# Substitutions in a minibinder against CutA

A lone tryptophan marks the site considered here on the divalent-cation tolerance protein CutA. It sits on a strand, and the site also includes a proline-bearing loop and helices that mix charged and nonpolar side chains.

Target sequence: MSITVYTTAPDEKSAETLAKEIVVAKLGSCCNFWPVRTIYSWEGELRDDTEHIILIKTSKKKFDDLEKYIVKNHPYSMPAIVSFPWDDSHKPFKDWVNNND

Starting minibinder, 91 residues: GSSVTLNMVDGVSSANVKSKTKSADEIKAAVEEAKKEVAEYYDLNIVRVDEDEGTVRFVLTKTEKATDKNDTVTLTIGGVEQTAPAKKPRR

In silico complex, binder last:
């Protein structure tokens, strides 16, 4: 089963580095990343920061290993790591994502 | 020290290395030579060269020839030491 895993990074260099690691380690077949604004409440204050989203295309069987890797190597101490299973997909792309071992 | 020892977890390990005497580009070249020395059992990929901090980050994965005997590897990289990546509190 194919999944997309969402995580973040504080800046472009960190996003690029983590994405390369994930692909090289075969924990994900493809990573997209881009800058976003993030608005959140922290210690009673409204914050507005720029960070990057990273979307990782991978298989469900790799999720536990991918999560362990991200937690260990992520620039945040408590990174967002959230998976989304695919519903419908273009079969050759799904096959490519799932056969990256 | 003149060597870096890595422990593979689930067939993967990564490291940051720096030197008191070598630039990031010189470290990169030394890591590329170490890559050739271990290529039978490991694929080594450099994923970041940071000239401002003088560091190089790389990932090691096992090749198909590797076994559990290859879960510990020593790379001969002169004049470098491992560093820990900086962490930020999650906001």
């Amino acid at each position: 089963m194919s999944i997309t895993v969402y995580t973040t990074a504080p800046d472009e260099k960190s996003a690029e580095t983590l994405a390369k690691e994930i692909v090289v380690a075969k924990l994900g077949s493809c990573c997209n990343f881009w800058p976003v604004r993030t608005i959140y409440s922290w210690e009673g204050e409204l914050r507005d920061d720029t960070e990057h989203i990273i979307l990782i295309k991978t298989s469900k069987k790799k999720f536990d290993d991918l999560e362990k890797y991200i937690v260990k190597n992520h620039p945040y101490s408590m990174p967002a790591i959230v998976s989304f299973p695919w519903d419908d997909s273009h079969k050759p792309f799904k096959d490519w994502v799932n056969n990256n071992d | 020290g003149s060597s870096v020892t890595l422990n593979m977890v689930d067939g993967v390990s990564s490291a940051n290395v720096k030197s008191k005497t070598k630039s990031a580009d010189e470290i990169k070249a030394a890591v590329e030579e170490a890559k050739k020395e271990v290529a039978e059992y490991y694929d080594l990929n450099i994923v970041r060269v940071d000239e401002d901090e003088g560091t190089v980050r790389f990932v090691l994965t096992k090749t198909e020839k590797a076994t559990d005997k290859n879960d510990t590897v020593t790379l001969t990289i002169g004049g470098v030491e491992q560093t820990a990546p900086a962490k930020k509190p999650r906001r």

All structures here are computed, so every effect on binding is a prediction and not a measurement.

The binder initially lays its strands across the target helices, while its C-terminal tail follows the target loop. Each variant is made from, and compared with, the best design so far, called the baseline.

## R48M + V59I

R48M + V59I is predicted to stabilize the complex and becomes the baseline. On binder strand 3, M48 still touches target K13 but no longer sets a positive charge beside it. On strand 4, I59 keeps valine's contacts with target E21 and V24 and also reaches Y69. Reduced repulsion and fuller packing could both contribute.

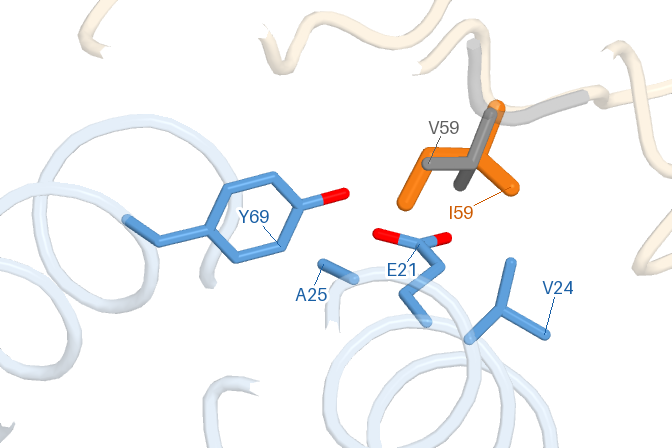
V59I beside target E21, V24, A25 and Y69, with the old side chain gray, the new one orange and target residues blue. Only one of the repeated predictions is pictured each time, with dashes for its possible hydrogen bonds; the description keeps to bonds found in a majority of the models.

## D10L + V49E

Predicted binding is weaker with D10L + V49E, so the baseline stands. Binder loop residue D10 lies near the like charge of target D65 but forms a salt bridge with K68; leucine only rests against D65. On strand 3, the new E49 merely grazes target K13. The lost bridge may outweigh the relief from repulsion.

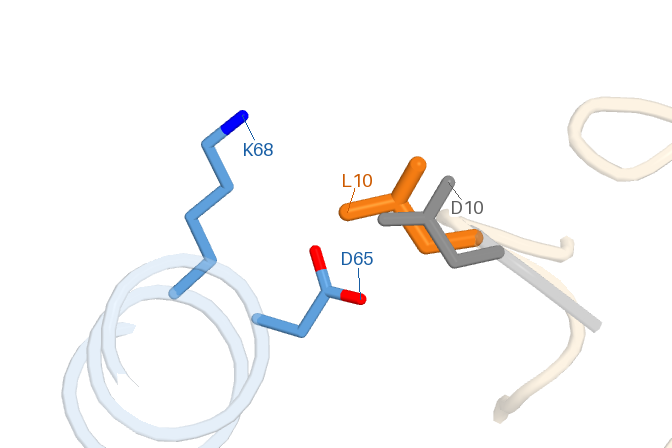
D10L with target D65 and K68.

## M48N + P89E

M48N + P89E is predicted to be harmless but brings no clear gain, and is not kept. Binder N48 still meets target K13, and in the tail E89 makes a backbone hydrogen bond to target W42. Binder R90 gains a salt bridge to target E51 while binder D50 loses one to K13, suggesting that gains and losses roughly cancel.

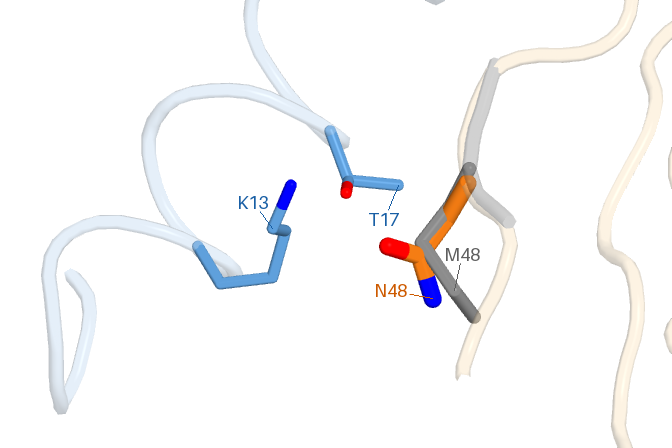
M48N with target K13 and T17.

## V12S + I59V

V12S + I59V is far inferior by the score and is discarded. In the baseline, V12 on binder strand 2 covers target A25 and Y69, and I59 also touches Y69. The variant cannot be placed reliably on the target. Both substitutions remove nonpolar surface, probably leaving this patch poorly covered.

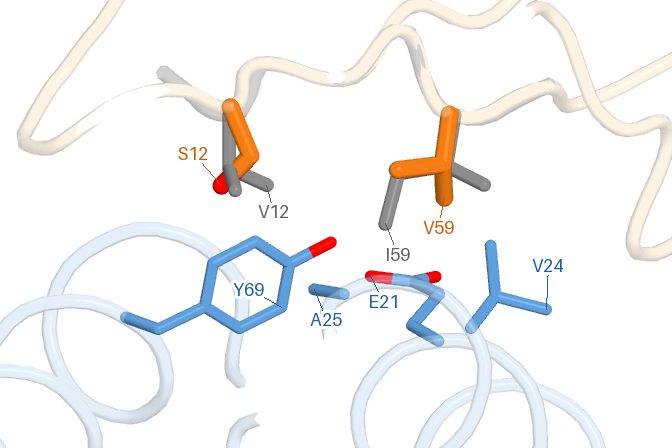
I59V and V12S with target E21, V24, A25 and Y69.

## S13W + P89L

S13W + P89L is predicted to destabilize the complex greatly, and the baseline is retained. Binder S13, on strand 2, only brushes target K72, as tail residue P89 does target S77. Such light contacts do not explain the loss, and the variant gives no dependable model to inspect.

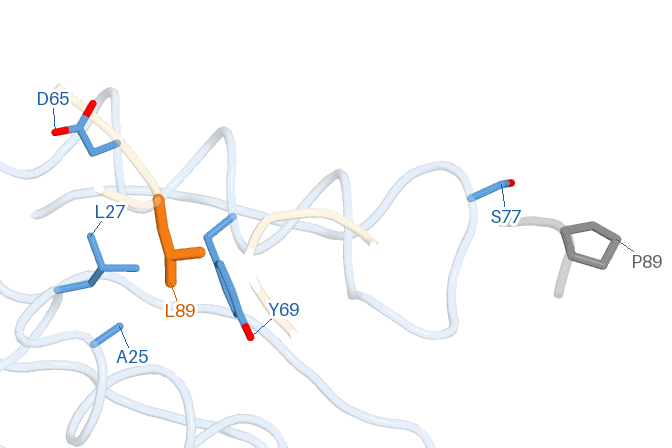
P89L, laid onto the baseline pose, with target A25, L27, D65, Y69 and S77.

## I59E + R90S

With I59E + R90S, predicted binding is much weaker, and neither substitution is kept. Binder I59 normally lies against target E21, V24 and Y69, while R90 leans on target W42. The new arrangement is uncertain, but glutamate would bring a negative charge beside E21, and serine would offer the tryptophan little surface.

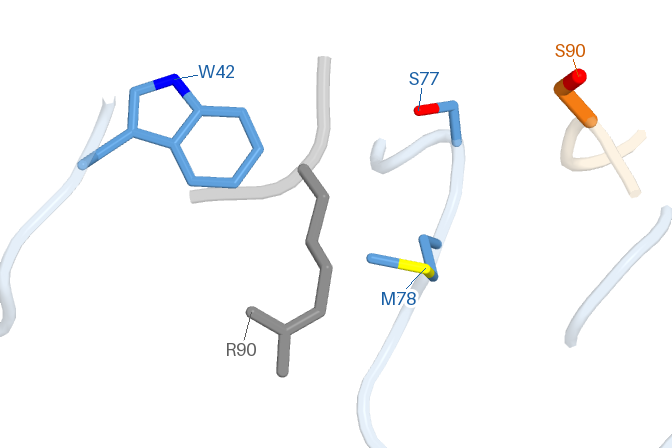
R90S, laid onto the baseline pose, with target W42, S77 and M78.

## S14D + K88L + R90K

S14D + K88L + R90K is predicted to be very harmful and is dropped. On binder strand 2, S14 hydrogen-bonds to target Y69 and N73, while K88 and R90 hold the target loop through their backbones. No convincing bound structure emerges. Aspartate cannot donate a hydrogen bond as serine does, which may matter, though the tail changes cannot be excluded.

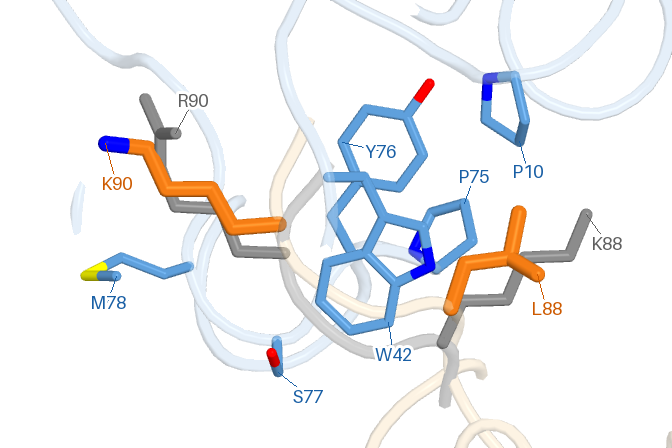
R90K and K88L with target P10, W42, P75, Y76, S77 and M78.

## V17I + T21S + I59M

By the score, V17I + T21S + I59M is far inferior, leaving the baseline unchanged. Binder V17 on strand 2 and T21 in a loop have no lasting target contacts, whereas I59 sits in the interface. With no trustworthy model of the variant, a poor fit of flexible methionine and indirect effects on the binder's fold both remain possible.

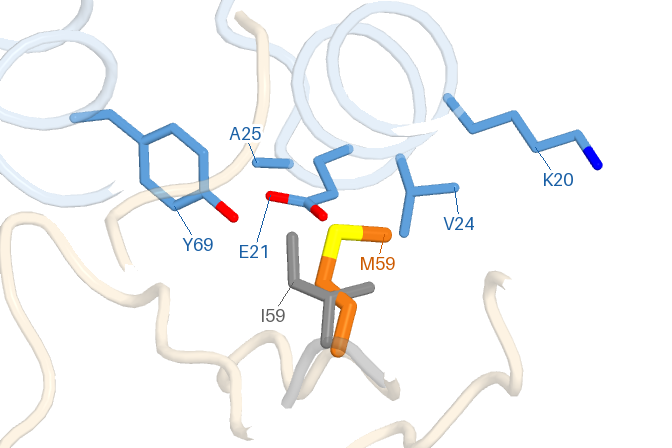
I59M, laid onto the baseline pose, with target K20, E21, V24, A25 and Y69.

## V12L + V47Q + V49E

V12L + V47Q + V49E is predicted to destabilize the complex severely and is set aside. Binder V12 meets target A25 and Y69, and V47 on strand 3 lies along target K20 and E21. The variant's placement is unresolved. All three substitutions remove a β-branched residue, a shape that favors strands, so the sheet may suffer along with the packing.

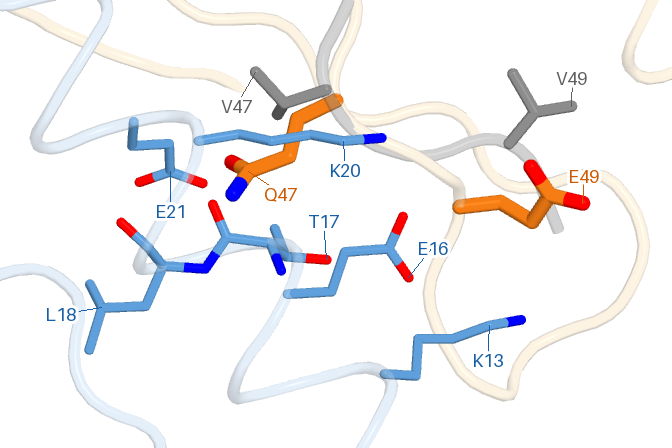
V47Q and V49E, laid onto the baseline pose, with target K13, E16, T17, L18, K20 and E21.

## D50E + I59R

Predicted binding is far weaker for D50E + I59R, so the baseline holds. On binder strand 3, D50 forms a salt bridge with target K13, and glutamate preserves that charge. Arginine at 59 could in principle pair with target E21, but may be too long and polar beside V24 and Y69. No reliable structure is available to check this.

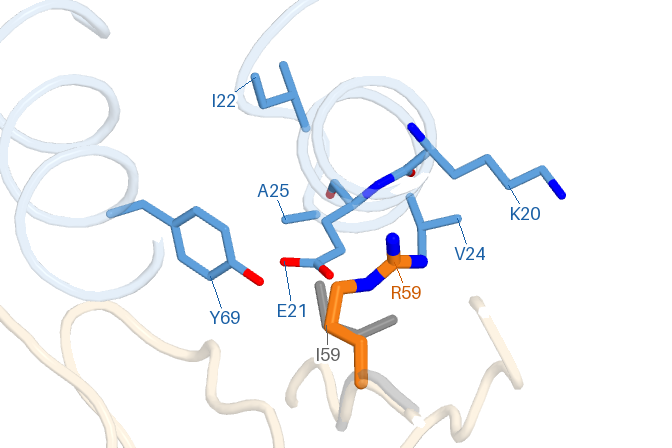
I59R, laid onto the baseline pose, with target K20, E21, I22, V24, A25 and Y69.

## D10S + S14P + M48N

D10S + S14P + M48N is predicted to be highly harmful and is not adopted. Its binding geometry is unclear, but it removes the binder's charged partner for target K68 and its hydroxyl near Y69 and N73. Proline also lacks a backbone NH and may distort strand 2. M48N, tolerated earlier alongside P89E, seems a less likely cause.

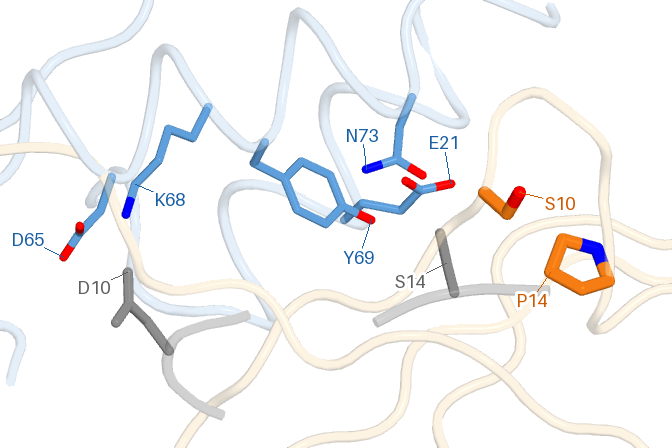
S14P and D10S, laid onto the baseline pose, with target E21, D65, K68, Y69 and N73.

## V47T + K88R

V47T + K88R is superior by the score and becomes the baseline. Binder T47 keeps valine's branched shape and adds a hydrogen bond to target E21. In the tail, R88 preserves the backbone bonds to target P75 and S77 and now touches P10 and Y76. Either addition could account for the gain.

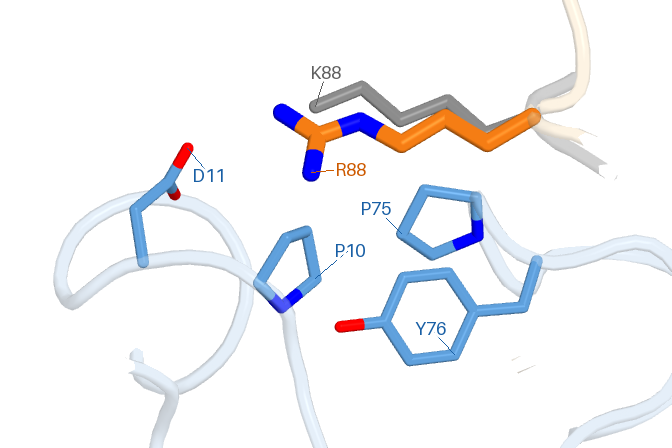
K88R with target P10, D11, P75 and Y76.

## N45H + T61V + K87E

N45H + T61V + K87E is predicted to be helpful, and all three substitutions are carried forward. On binder strand 3, H45 stays against target V24, and position 61 on strand 4 shifts its contact from target A25 to V24.

The tail also rearranges. Binder E87 gives up lysine's hydrogen bonds to the target backbone, and R88 takes over those to V71 and H74, leaving its backbone pairing with P75 and S77. The benefit may come from this new arrangement, from better coverage of V24, or from both.

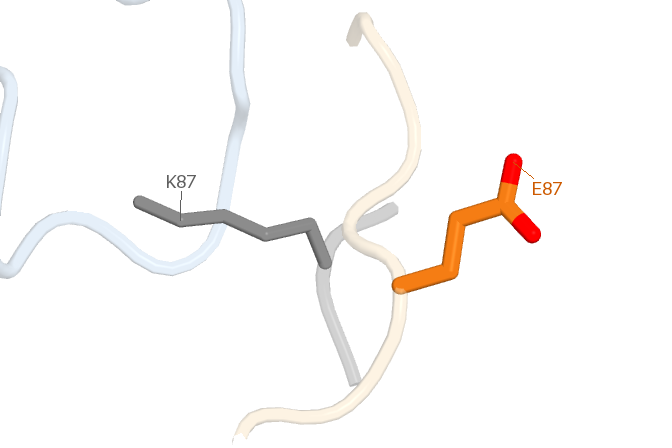
K87E, with the old binder laid onto the new pose and no target residue close enough to draw.

## M48E + I59Y

M48E + I59Y gives much weaker predicted binding and is rejected. In the baseline, binder M48 lies against target K13 and T17, and I59 against E21 and Y69. Glutamate might be expected to suit K13, whereas a tyrosine ring may crowd the space that isoleucine fills. The modeled complex is too uncertain to confirm either idea.

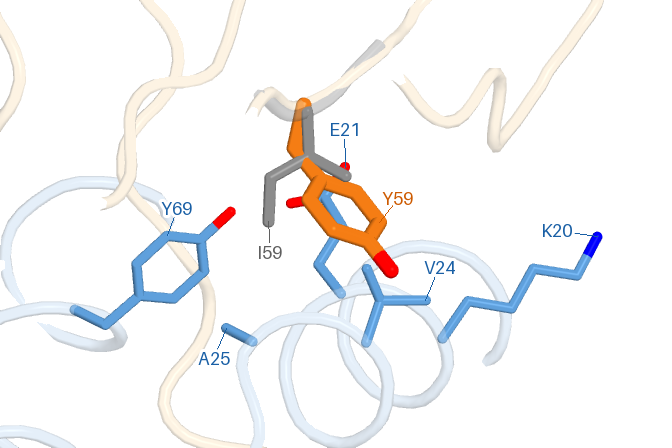
I59Y, laid onto the baseline pose, with target K20, E21, V24, A25 and Y69.

## S14M + R88M

S14M + R88M is predicted to destabilize the complex sharply, and the baseline remains. Binder S14 hydrogen-bonds to target Y69 and N73, and R88 to the backbone of target V71, H74 and Y76. Methionine's side chain cannot donate such bonds, a plausible reason that the variant finds no well-defined position.

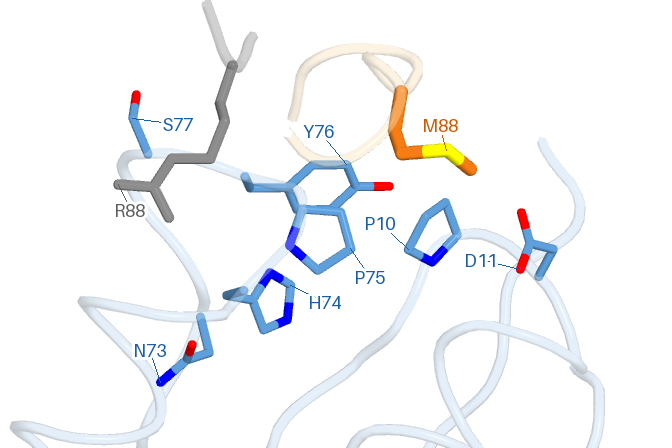
R88M, laid onto the baseline pose, with target P10, D11, N73, H74, P75, Y76 and S77.

## T47V + I59L + R88K

T47V + I59L + R88K is far inferior by the score and is not retained. Binder V47 loses the hydrogen bond to target E21, and V61 loses contact with target V24. Yet L59 touches target E21, V24, A25 and Y69, and K88 bonds to the target backbone at V71, K72 and H74. These contacts do not explain so large a decline.

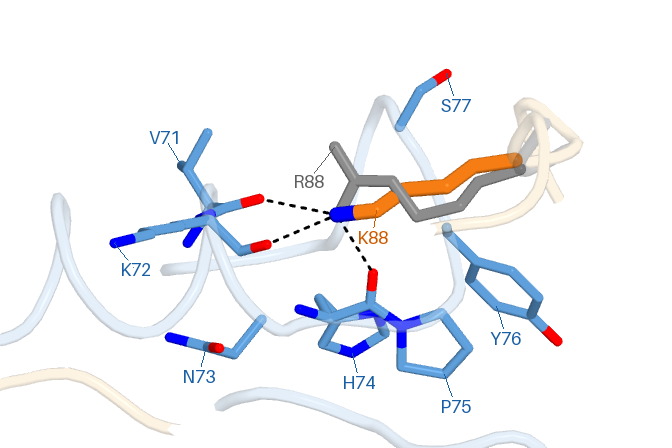
R88K with target V71, K72, N73, H74, P75, Y76 and S77.

## S14I + H45V + V61T

S14I + H45V + V61T is predicted to be harmful, so the baseline is kept. Binder I14 touches target Y69 but forfeits the hydrogen bonds to Y69 and N73, and binder V12 and I59 both lose contact with that tyrosine. Positions 45 and 61 still meet target V24. Extra bulk at 14 may disturb the packing around Y69.

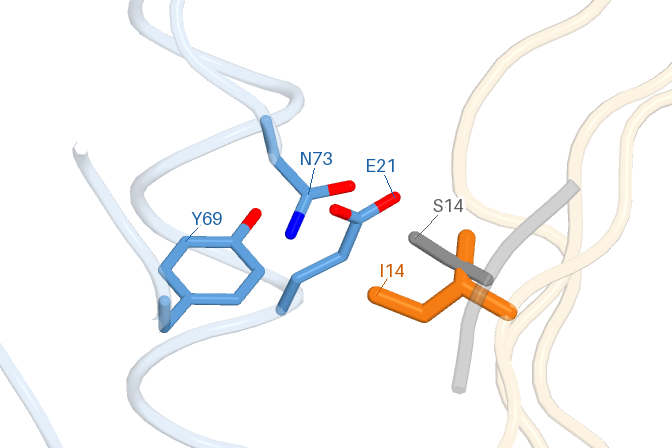
S14I with target E21, Y69 and N73.

## V12I + R88L + R90M

For V12I + R88L + R90M, predicted binding is weaker, and the variant is dropped. Binder I12 keeps valine's partners and adds target L27. L88 loses arginine's hydrogen bonds and settles against target S14, T17, L18 and P75, while M90 leaves target W42 and M78 for P75. The displaced tail may cost more than the new packing supplies.

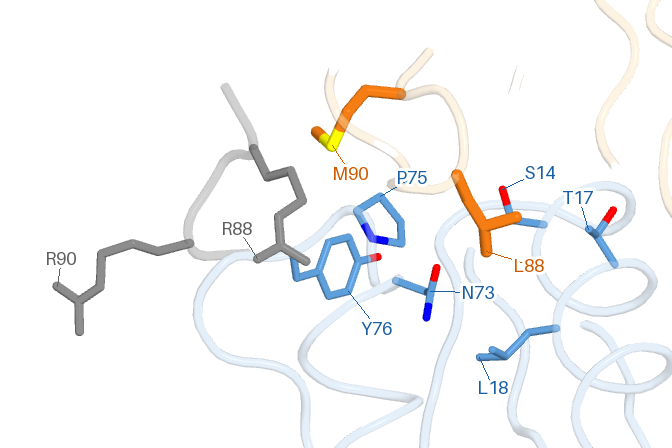
R88L and R90M, with the old binder laid onto the new pose, beside target S14, T17, L18, N73, P75 and Y76.

## D10Q + T47H

D10Q + T47H is predicted to destabilize the complex greatly and is discarded. Glutamine removes the binder's like charge near target D65, while histidine replaces the threonine that hydrogen-bonds to target E21. No credible bound arrangement results, perhaps because the ring fits poorly where a small branched side chain sat.

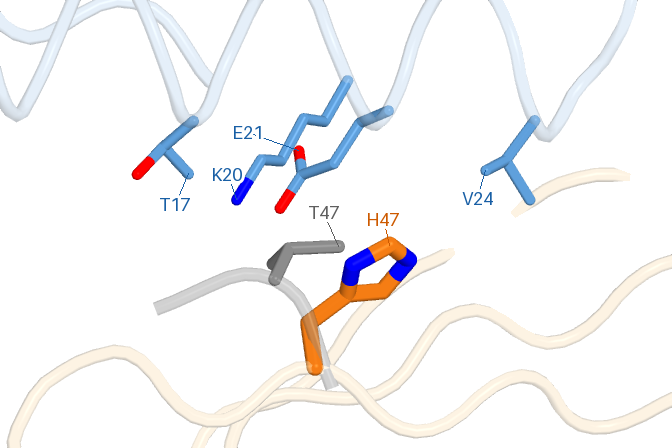
T47H with target T17, K20, E21 and V24.

## The final design

The best design carries N45H + T47 in place of valine (V47T) + R48M + V59I + T61V + K87E + K88R. It is far superior to the starting design by the score, and its interface is modeled with confidence.

Final sequence: GSSVTLNMVDGVSSANVKSKTKSADEIKAAVEEAKKEVAEYYDLHITMVDEDEGTVRFILVKTEKATDKNDTVTLTIGGVEQTAPAERPRR

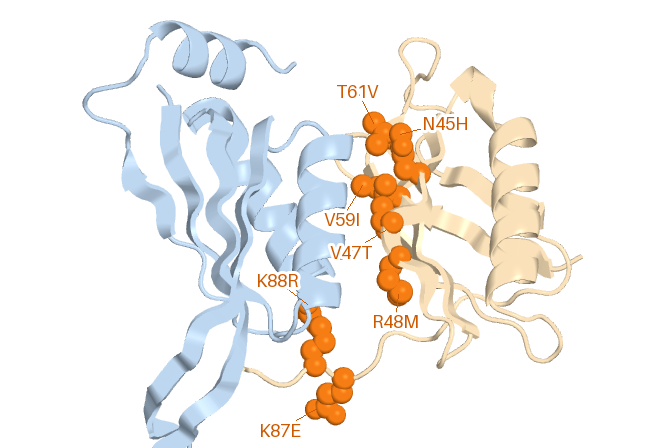
The final complex, with the target pale blue, the binder pale orange and side chains that differ from the start shown as orange spheres.

## What CutA wants from a binder

Against the target helices, the predictions favor compact, branched nonpolar side chains: binder V12 on target A25 and Y69, I59 on E21 and Y69, and V61, accompanied by H45, on V24. Polar partners complete this patch. Binder S14 hydrogen-bonds to target Y69 and N73, T47 bonds to E21, and R57, which is never varied, links E21 and N73. Beside target K13, an uncharged residue at binder position 48 appears suitable.

In the tail, the predictions favor arginine at 88 to bond to the target backbone and at 90 to lie against target W42 and M78. Binder P89 and R90 pair with the target loop through their backbones, and R91 reaches target Y40, W42 and E51.

The predictions disfavor variants that replace binder I59 or S14, put larger residues at 47, or exchange the tail arginines for nonpolar side chains. Because the substitutions always come in groups, each preference at a single position remains an inference.